# Antibody recognition of the NlpC/P60 domain of dipeptidyl-peptidase 6

The target is the NlpC/P60 domain of dipeptidyl-peptidase 6 from Lysinibacillus sphaericus.

Target sequence (residues cited without a prefix): HAFRENVVQTALSYIATPYRWGGKSPLGIDCSGLCSMAYLLNGVIIFRDARIVEGFPIKEITIDRMQKGDLLFFPGHVALYLGQTLYVHASLGGNEVNVNSLDEQHPLYRQDLATTITAIG

Starting antibody Fv (heavy chain H: and light chain L:, each numbered sequentially): VH: EVQLVQSGAEVKKPGSSVKVSCKASGGTFSESDISWVRQAPGQGLEWMGVIILIAGITDYAQKFQGRVTITADESTSTAYMELSSLRSEDTAVYYCARWDYENGRIKSPYWGQGTLVTVSS VL: NFMLTQPHSVSESPGKTVTISCTRSSGDGGSKDRQWYQQRPGSAPTTVIYRNSNRPSGVPDRFSGSIDSSSNSASLTISGLKTEDEADYYCQSVDNTLKTMVFGGGTKLTVL

The two are predicted to dock like this:
């Protein structure tokens, strides 16, 4: 789907952008800032913080229905799914926008995140 | 069936660079990971790095950081590995290995036939 | 940072069963699946087992893989040995700290 691909490409354009709490710019961005900017620059406003909120476009789904562009929610953290186990996010522990995997067989796997998903939307 | 065809053997002088190609057929190239693995004569397999095409990012083994560059051309379904500042200990067979995803999980790799690179004065 | 240790060589007679071990050293690489590759002399590796026990299409069911409950030791078992099974065998896993793939040192299988 073109919209989902555009959201993904927008998020990927921030790769290596330093992590900055509250940030939404190429000079510094946080986890929810990355996800909200990826959607906003493609015409959709989502809830700014790392959670699903009624009245905003993101709705909870099951893990078997994940598609590129969906959001992965963790305790206090959110990432944007790229498809095929990969996700992009801005994390404090990573210090920048980078890519990780949900698949323990992948070198970019992060167990601390993959085992703590609280919602998908 | 996925097939990987690599470029032919090369003889190089110390200090020069080599660029090995790996043309893929079958499957969805743009959704695969392409790794490069080398094998010195009489030795085991040594991982050099990967390009993750879904995300357009690369990752390199620490030993090769600064000397290896992995790229891809999606229009020709071809990955490339360039190793610079060649030394005699870089003499090896260089393999590309393609990792596809199935049902959202990384799948077993397919291997190219190998490319012998000989570094001699 | 972990290593995968395999025996240097194993041998057995045609028709018999051989087991090749792959022991992971301790470390913070996390528990990961084991892949097994067969490399015949002069040839590229081919996958015979992935995700501990799955066989790719075309691999005979006499090849099987297992891993212990702690994921520290894996085994490749080849039953009904044939002379064509004579090859080097490598196990492989991933190191998430170094973001690399890790290969064992390889095991030379001789079929007498």
């Amino acid at each position: 789907h073109a919209f989902r691909e555009n959201v993904v490409q927008t998020a990927l354009s921030y790769i290596a952008t330093p992590y900055r709490w509250g940030g939404k710019s190429p000079l510094g961005i946080d986890c929810s800032g990355l996800c909200s900017m990826a959607y906003l620059l493609n015409g959709v406003i989502i809830f700014r913080d790392a959670r699903i909120v009624e009245g905003f476009p993101i709705k909870e789904i099951t893990i078997d229905r994940m598609q590129k562009g969906d959001l992965l929610f963790f305790p206090g953290h959110v990432a944007l799914y790229l498809g095929q186990t990969l996700y992009v996010h801005a994390s404090l522990g990573g210090n920048e926008v980078n890519v990780n995997s949900l698949d323990e067989q992948h070198p970019l796997y992060r167990q601390d995140l993959a085992t703590t998903i609280t919602a998908i939307g | 069936e996925v097939q990987l065809v690599q470029s032919g053997a090369e003889v190089k002088k110390p200090g020069s660079s080599v660029k090995v190609s790996c043309k893929a057929s079958g499957g969805t190239f743009s959704e695969s990971d392409i790794s490069w693995v080398r094998q010195a004569p009489g030795q085991g397999l040594e991982w050099m790095g990967v390009i993750i095409l879904i995300a357009g990012i690369t990752d390199y083994a620490q030993k090769f950081q600064g000397r290896v560059t992995i790229t891809a051309d999606e229009s020709t379904s071809t990955a490339y590995m360039e190793l610079s500042s060649l030394r005699s200990e870089d003499t090896a067979v260089y393999y590309c290995a393609r990792w596809d995803y199935e049902n959202g999980r990384i799948k077993s790799p397919y291997w190219g036939q190998g490319t012998l690179v000989t570094v001699s004065s | 940072n972990f290593m995968l240790t395999q025996p240097h060589s194993v041998s057995e007679s045609p028709g018999k069963t051989v087991t090749i071990s792959c022991t992971r050293s301790s470390g913070d690489g996390g528990s990961k699946d084991r892949q097994w590759y067969q490399q015949r002399p002069g040839s590229a590796p081919t996958t015979v087992i992935y995700r501990n026990s799955n066989r790719p299409s075309g691999v005979p069911d006499r090849f099987s893989g297992s891993i212990d409950s702690s994921s520290n030791s894996a085994s490749l078992t080849i039953s009904g040995l044939k002379t064509e099974d004579e090859a080097d065998y490598y196990c492989q896993s991933v190191d998430n700290t170094l973001k690399t793939m890790v290969f064992g040192g390889g095991t030379k299988l001789t079929v007498l």

All structures and binding effects here are computed, and experiments might show something different.

## CDR-H2 and the surface around V99

The first mutant, H:A55F, has lower predicted affinity than the starting design. In CDR-H2, H:A55 rests against target V99, whereas phenylalanine reaches L12, L82 and L86. Its neighbor H:I54 loses Q84 and L86, and H:I52 trades L108 for L86. The ring finds hydrophobic partners, but its bulk seems to disturb the surrounding fit. The starting design remains the incumbent, the best design so far.

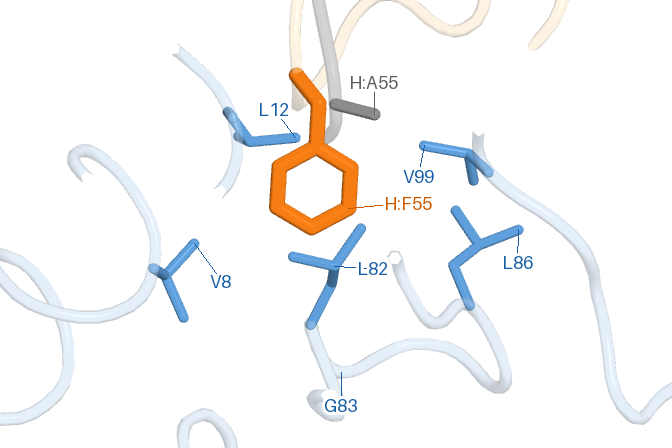
H:A55F near L12, L82, L86 and V99, with the old side chain gray, the new one orange and target residues blue. Only one of the repeated predictions is pictured each time, with dashes for its possible hydrogen bonds; the text follows the consensus of the predictions, so the two can differ.

## The loops around Q84 and D103 to Y109

L:D95V, in CDR-L3, is predicted to be severely damaging. The aspartate only grazes P107, and the mutant cannot be placed reliably on the target, so contacts do not explain the loss. The aspartate may support a loop shape that branched, nonpolar valine cannot.

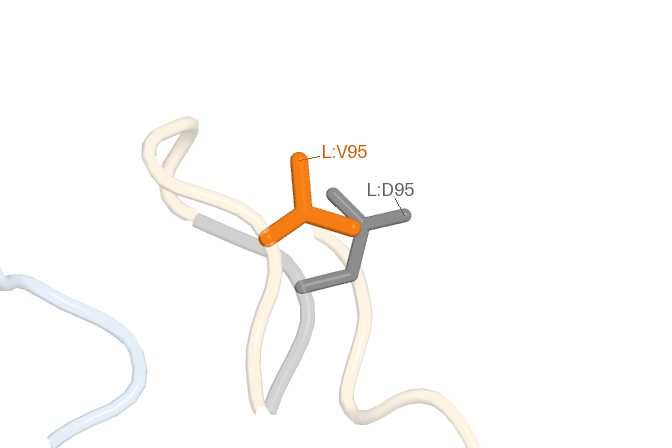
L:D95V, with no target residue close enough to be drawn.

Together, L:K32R and L:V94F are computed to be strongly unfavorable. In the incumbent, L:K32 of CDR-L1 lies against E104 and Y109, while L:V94 of CDR-L3 meets Q105 and P107. The mutant yields no dependable bound structure. Crowding by phenylalanine is plausible, but either substitution could be responsible.

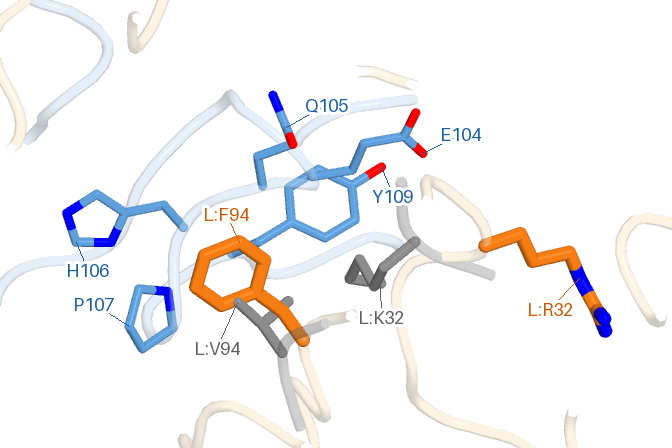
L:V94F and L:K32R beside E104, Q105, P107 and Y109.

The pair H:D59M and H:Y101N is predicted to be neutral. In CDR-H2, methionine settles against L108, which the aspartate hardly reached. In CDR-H3, asparagine keeps contact with Q84 and adds a hydrogen bond to it, but gives up the tyrosine's packing and hydrogen bond with H106. Gains and losses may cancel, and neither substitution is kept.

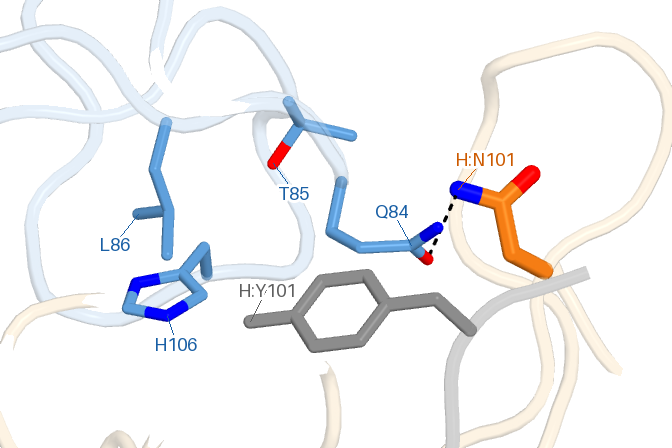
H:Y101N with Q84, T85, L86 and H106.

With L:N96H in CDR-L3, predicted affinity is higher. Asparagine hydrogen-bonds to the backbone of H106 and P107 and touches Y109. Histidine bonds to the backbone of E104 instead and lies against both E104 and Y109. Elsewhere, H:I52 gains H106 and L:K99 gains P107. A flat, polar ring probably suits this site because it offers a packing surface as well as a hydrogen bond. This mutant becomes the incumbent.

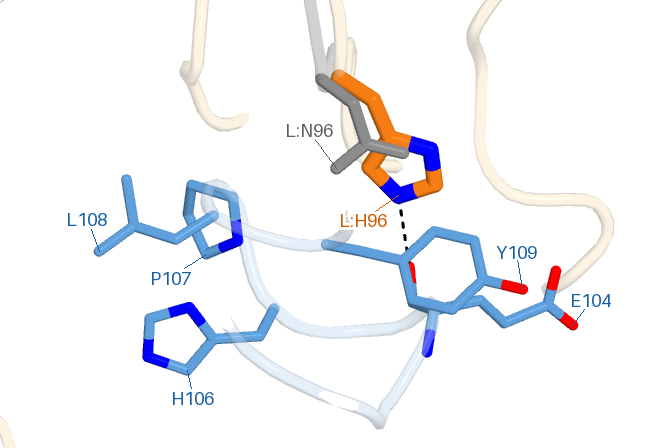
L:N96H among E104, H106, P107 and Y109.

L:K32Y leaves predicted affinity about the same. By now the lysine only brushes E104, and tyrosine finds no lasting partner, so this CDR-L1 side chain appears to contribute little. The incumbent stands.

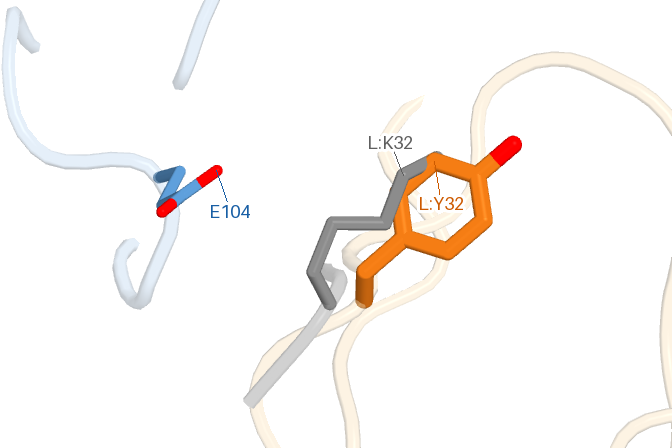
L:K32Y near E104.

The CDR-L1 substitutions L:K32G and L:D33S are predicted to be tolerated, without gain. Glycine, like lysine, scarcely reaches E104. Serine touches E104 and removes a negative charge from its vicinity, but forfeits the aspartate's hydrogen bond and packing with Q105. Relief of repulsion may be offset by that loss, and the pair is not carried forward.

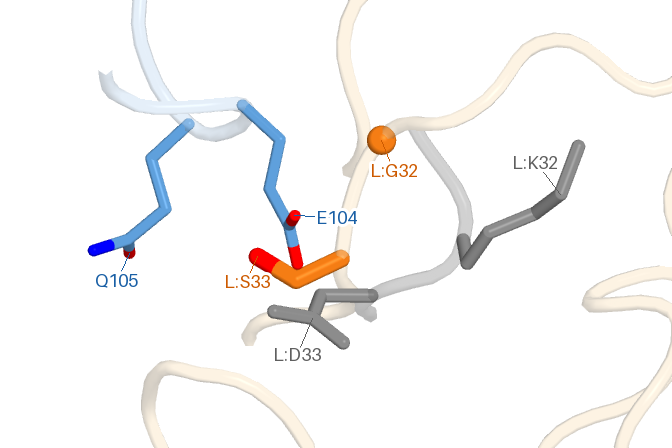
L:D33S and L:K32G beside E104 and Q105.

Combining L:K32R with the reversion L:H96N is predicted to be deleterious. Arginine stays as marginal to E104 as lysine was. Asparagine retains Y109 and bonds to the H106 backbone again, but loses the histidine's contacts with E104. Given the earlier result for L:N96H alone, the reversion is the likelier cause, although arginine may contribute. L:H96 stays.

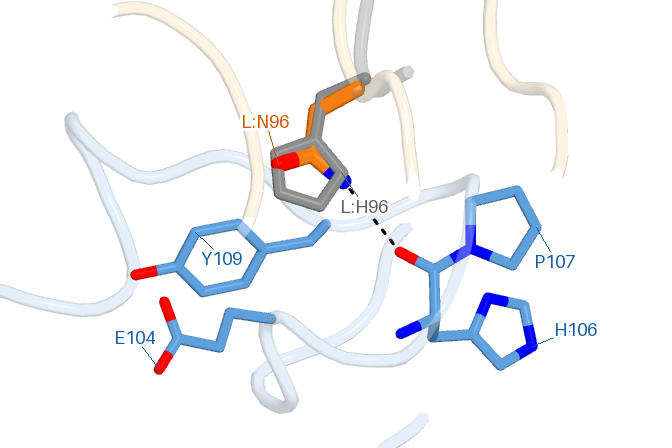
L:H96N with E104, H106, P107 and Y109.

## CDR-H3 and the neighboring light-chain loops

H:G104H, in CDR-H3, is computed to be favorable. Glycine merely skims Q84 and T85. Histidine extends to I63, M66 and Y81, fitting against them and hydrogen-bonding to Y81 and to the backbone of I63 and M66. Other contacts shift too: a salt bridge forms between H:E31 and K68, while that between L:R51 and D103 disappears. The gain probably comes from placing a polar side chain on a previously unused patch. The substitution joins L:N96H in the incumbent.

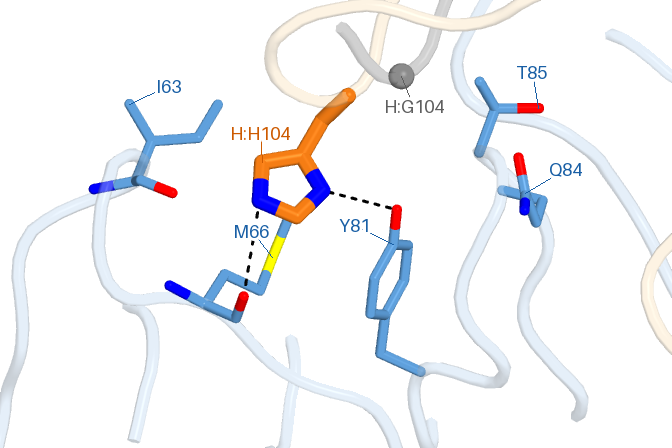
H:G104H with I63, M66, Y81, Q84 and T85.

For H:Y101N with L:D33H, predicted affinity is essentially unchanged. Asparagine exchanges the tyrosine's contact with T85 for a hydrogen bond to Q84. Histidine removes the negative charge near D103 and E104, bonds to E104 and lies against E104 and Q105. That looks like a better match, but H:W99 loses H106 and P107, which may cancel any benefit. Neither substitution is retained.

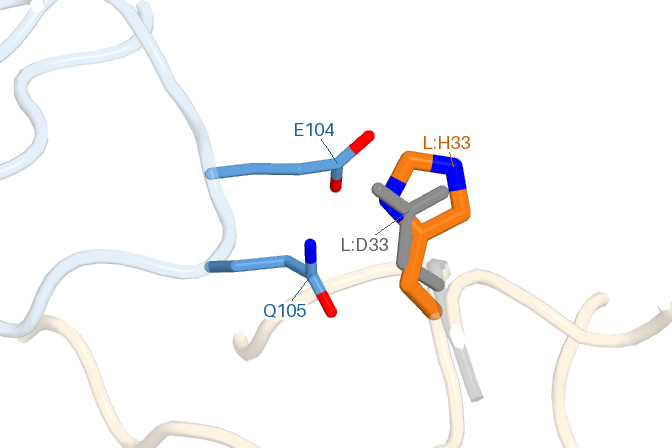
L:D33H beside E104 and Q105.

H:W99Y and H:I106M, both in CDR-H3, are together predicted to be slightly advantageous. Tryptophan touches target H106 and P107, whereas tyrosine has no persistent contact. Methionine keeps the isoleucine's backbone hydrogen bond to D103 and its packing with Q105 and H106, but loses the bond to Q105 and the packing with D103. Meanwhile, H:Y101 regains its hydrogen bond and packing with H106, and H:I52 reaches L86. The local losses do not explain an improvement, so the small gain may be indirect, and it cannot be assigned to either substitution. Both enter the incumbent.

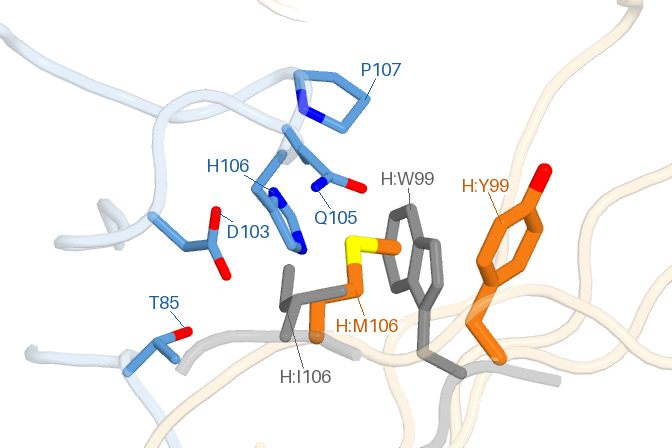
H:I106M and H:W99Y near D103, Q105, H106 and P107.

The mutant carrying L:K32H and L:H96Y is predicted to be neutral. At L:32, histidine loses the backbone hydrogen bond that lysine now makes to E104. At L:96, tyrosine reproduces the bond to the E104 backbone and the packing with E104 and Y109, supporting the idea that a polar aromatic ring fits here. The incumbent is unchanged.

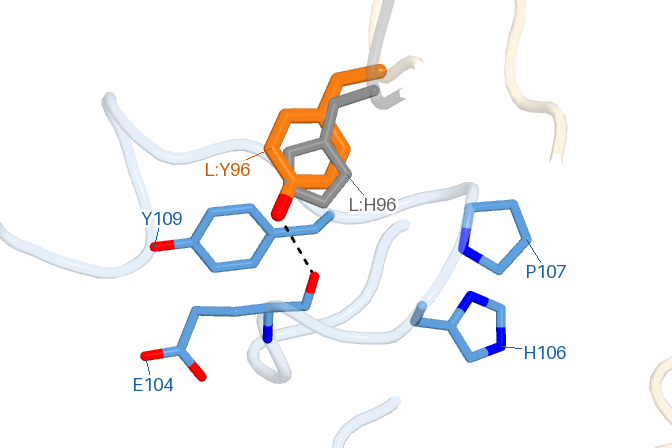
L:H96Y among E104, H106, P107 and Y109.

L:Q35S, in CDR-L1, makes little difference to predicted affinity. Both glutamine and serine are at the edge of contact with Q105, so shortening the side chain seems to cost little. Glutamine is kept.

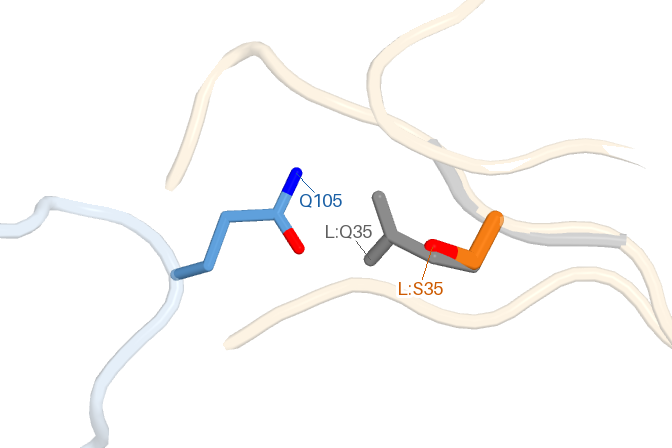
L:Q35S near Q105.

Pairing H:H104N with L:D33S is predicted to be tolerated but no better. Asparagine preserves the incumbent histidine's packing with M66 and Y81 and its hydrogen bonds to Y81 and Q84, and it also bonds to the backbone of I63, M66 and Q84. An amide can apparently stand in for the ring. Serine again trades the Q105 contacts for an uncharged contact with E104. The pair is not adopted.

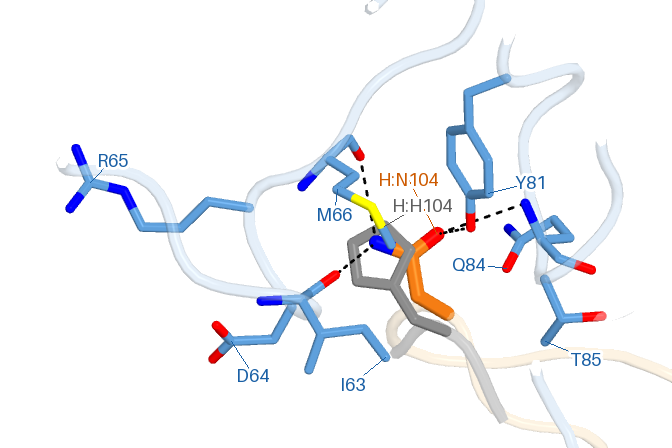
H:H104N with I63, M66, Y81 and Q84.

## CDR-H2 and the surface around L82 and L86

With H:I54W and L:D33N, predicted affinity is far lower. Tryptophan keeps the isoleucine's partners L82, Q84 and L86 and adds G83, but H:I52 loses H106 and L108, and H:A55 loses V99. Asparagine at L:33 moves its hydrogen bond and packing from Q105 to E104. Since other mutants tolerate replacement of L:D33, the likelier cause is that the bulky indole displaces CDR-H2, though neither substitution is tested alone. Both are discarded.

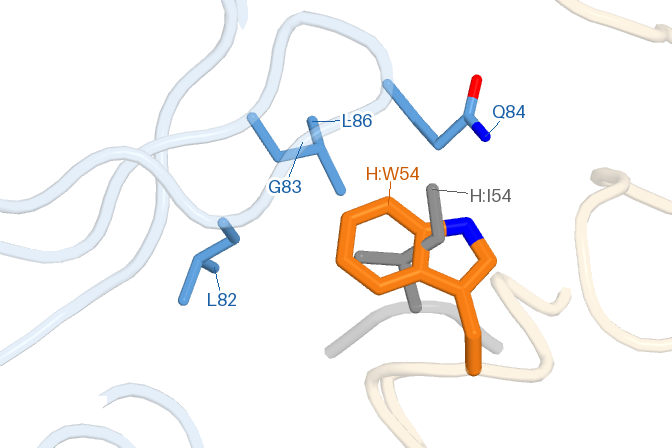
H:I54W against L82, G83, Q84 and L86.

H:I54K together with H:Y101H is predicted to be neutral. Lysine maintains contact with L82 and L86, presumably through its flexible hydrocarbon stem, while its charged tip forms a salt bridge with E5 but approaches the like charge of K68. Histidine keeps Q84 and T85 and bonds to the Q84 backbone, losing the tyrosine's hold on H106. These exchanges seem to balance, and the incumbent remains.

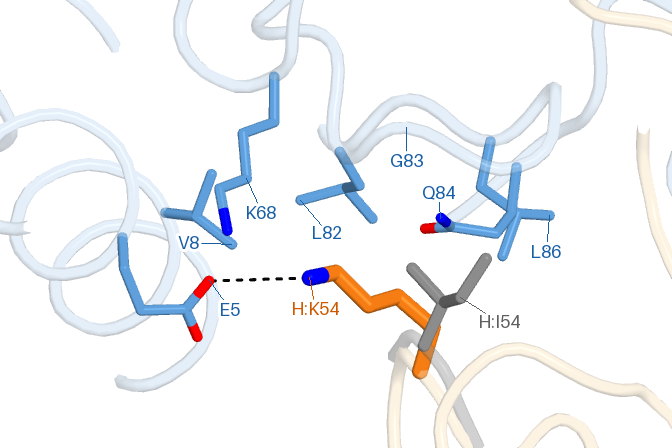
H:I54K with E5, K68, L82 and L86.

## The whole interface

The best design carries L:N96H, H:G104H, H:W99Y and H:I106M. Its predicted affinity is far higher than that of the starting design, and its interface is modeled with moderate confidence.

Final sequence: VH: EVQLVQSGAEVKKPGSSVKVSCKASGGTFSESDISWVRQAPGQGLEWMGVIILIAGITDYAQKFQGRVTITADESTSTAYMELSSLRSEDTAVYYCARYDYENHRMKSPYWGQGTLVTVSS VL: NFMLTQPHSVSESPGKTVTISCTRSSGDGGSKDRQWYQQRPGSAPTTVIYRNSNRPSGVPDRFSGSIDSSSNSASLTISGLKTEDEADYYCQSVDHTLKTMVFGGGTKLTVL

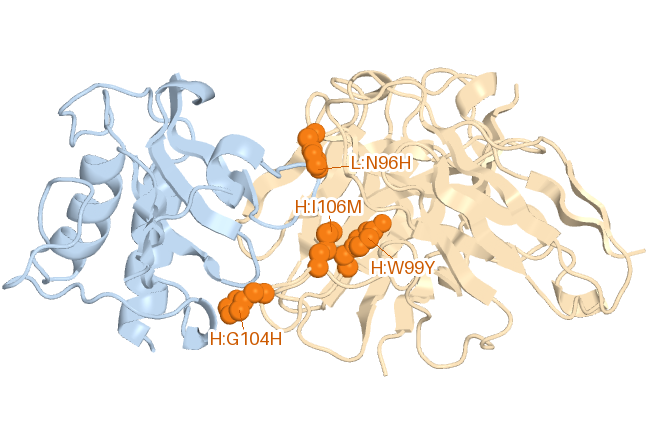
The whole final complex, with the target pale blue, the binder pale orange and side chains that differ from the start as orange spheres.

The predictions favor a binder that holds the target loop from D103 to Y109 with both chains and also reaches the patch around M66 and Y81. The clearest gains come from side chains that both pack and hydrogen-bond. At L:96, this means a polar ring against E104 and Y109, either histidine or apparently tyrosine. At H:104, it means histidine or apparently asparagine against M66 and Y81. H:Y99 and H:M106 are slightly favored as a pair.

H:Y101 and L:D33 contact the target but accept several polar replacements in paired substitutions, and removing the negative charge at L:33 brings no evident predicted gain. In CDR-H2, the predictions favor aliphatic packing over L82, L86 and V99, with a small residue at H:55 and isoleucine or a flexible chain at H:54. They argue against phenylalanine at H:55 and valine in place of L:D95 and, less certainly, against large rings at H:54 or L:94 and arginine at L:32. A new contact appears worthwhile only when the neighboring residues can keep their fit.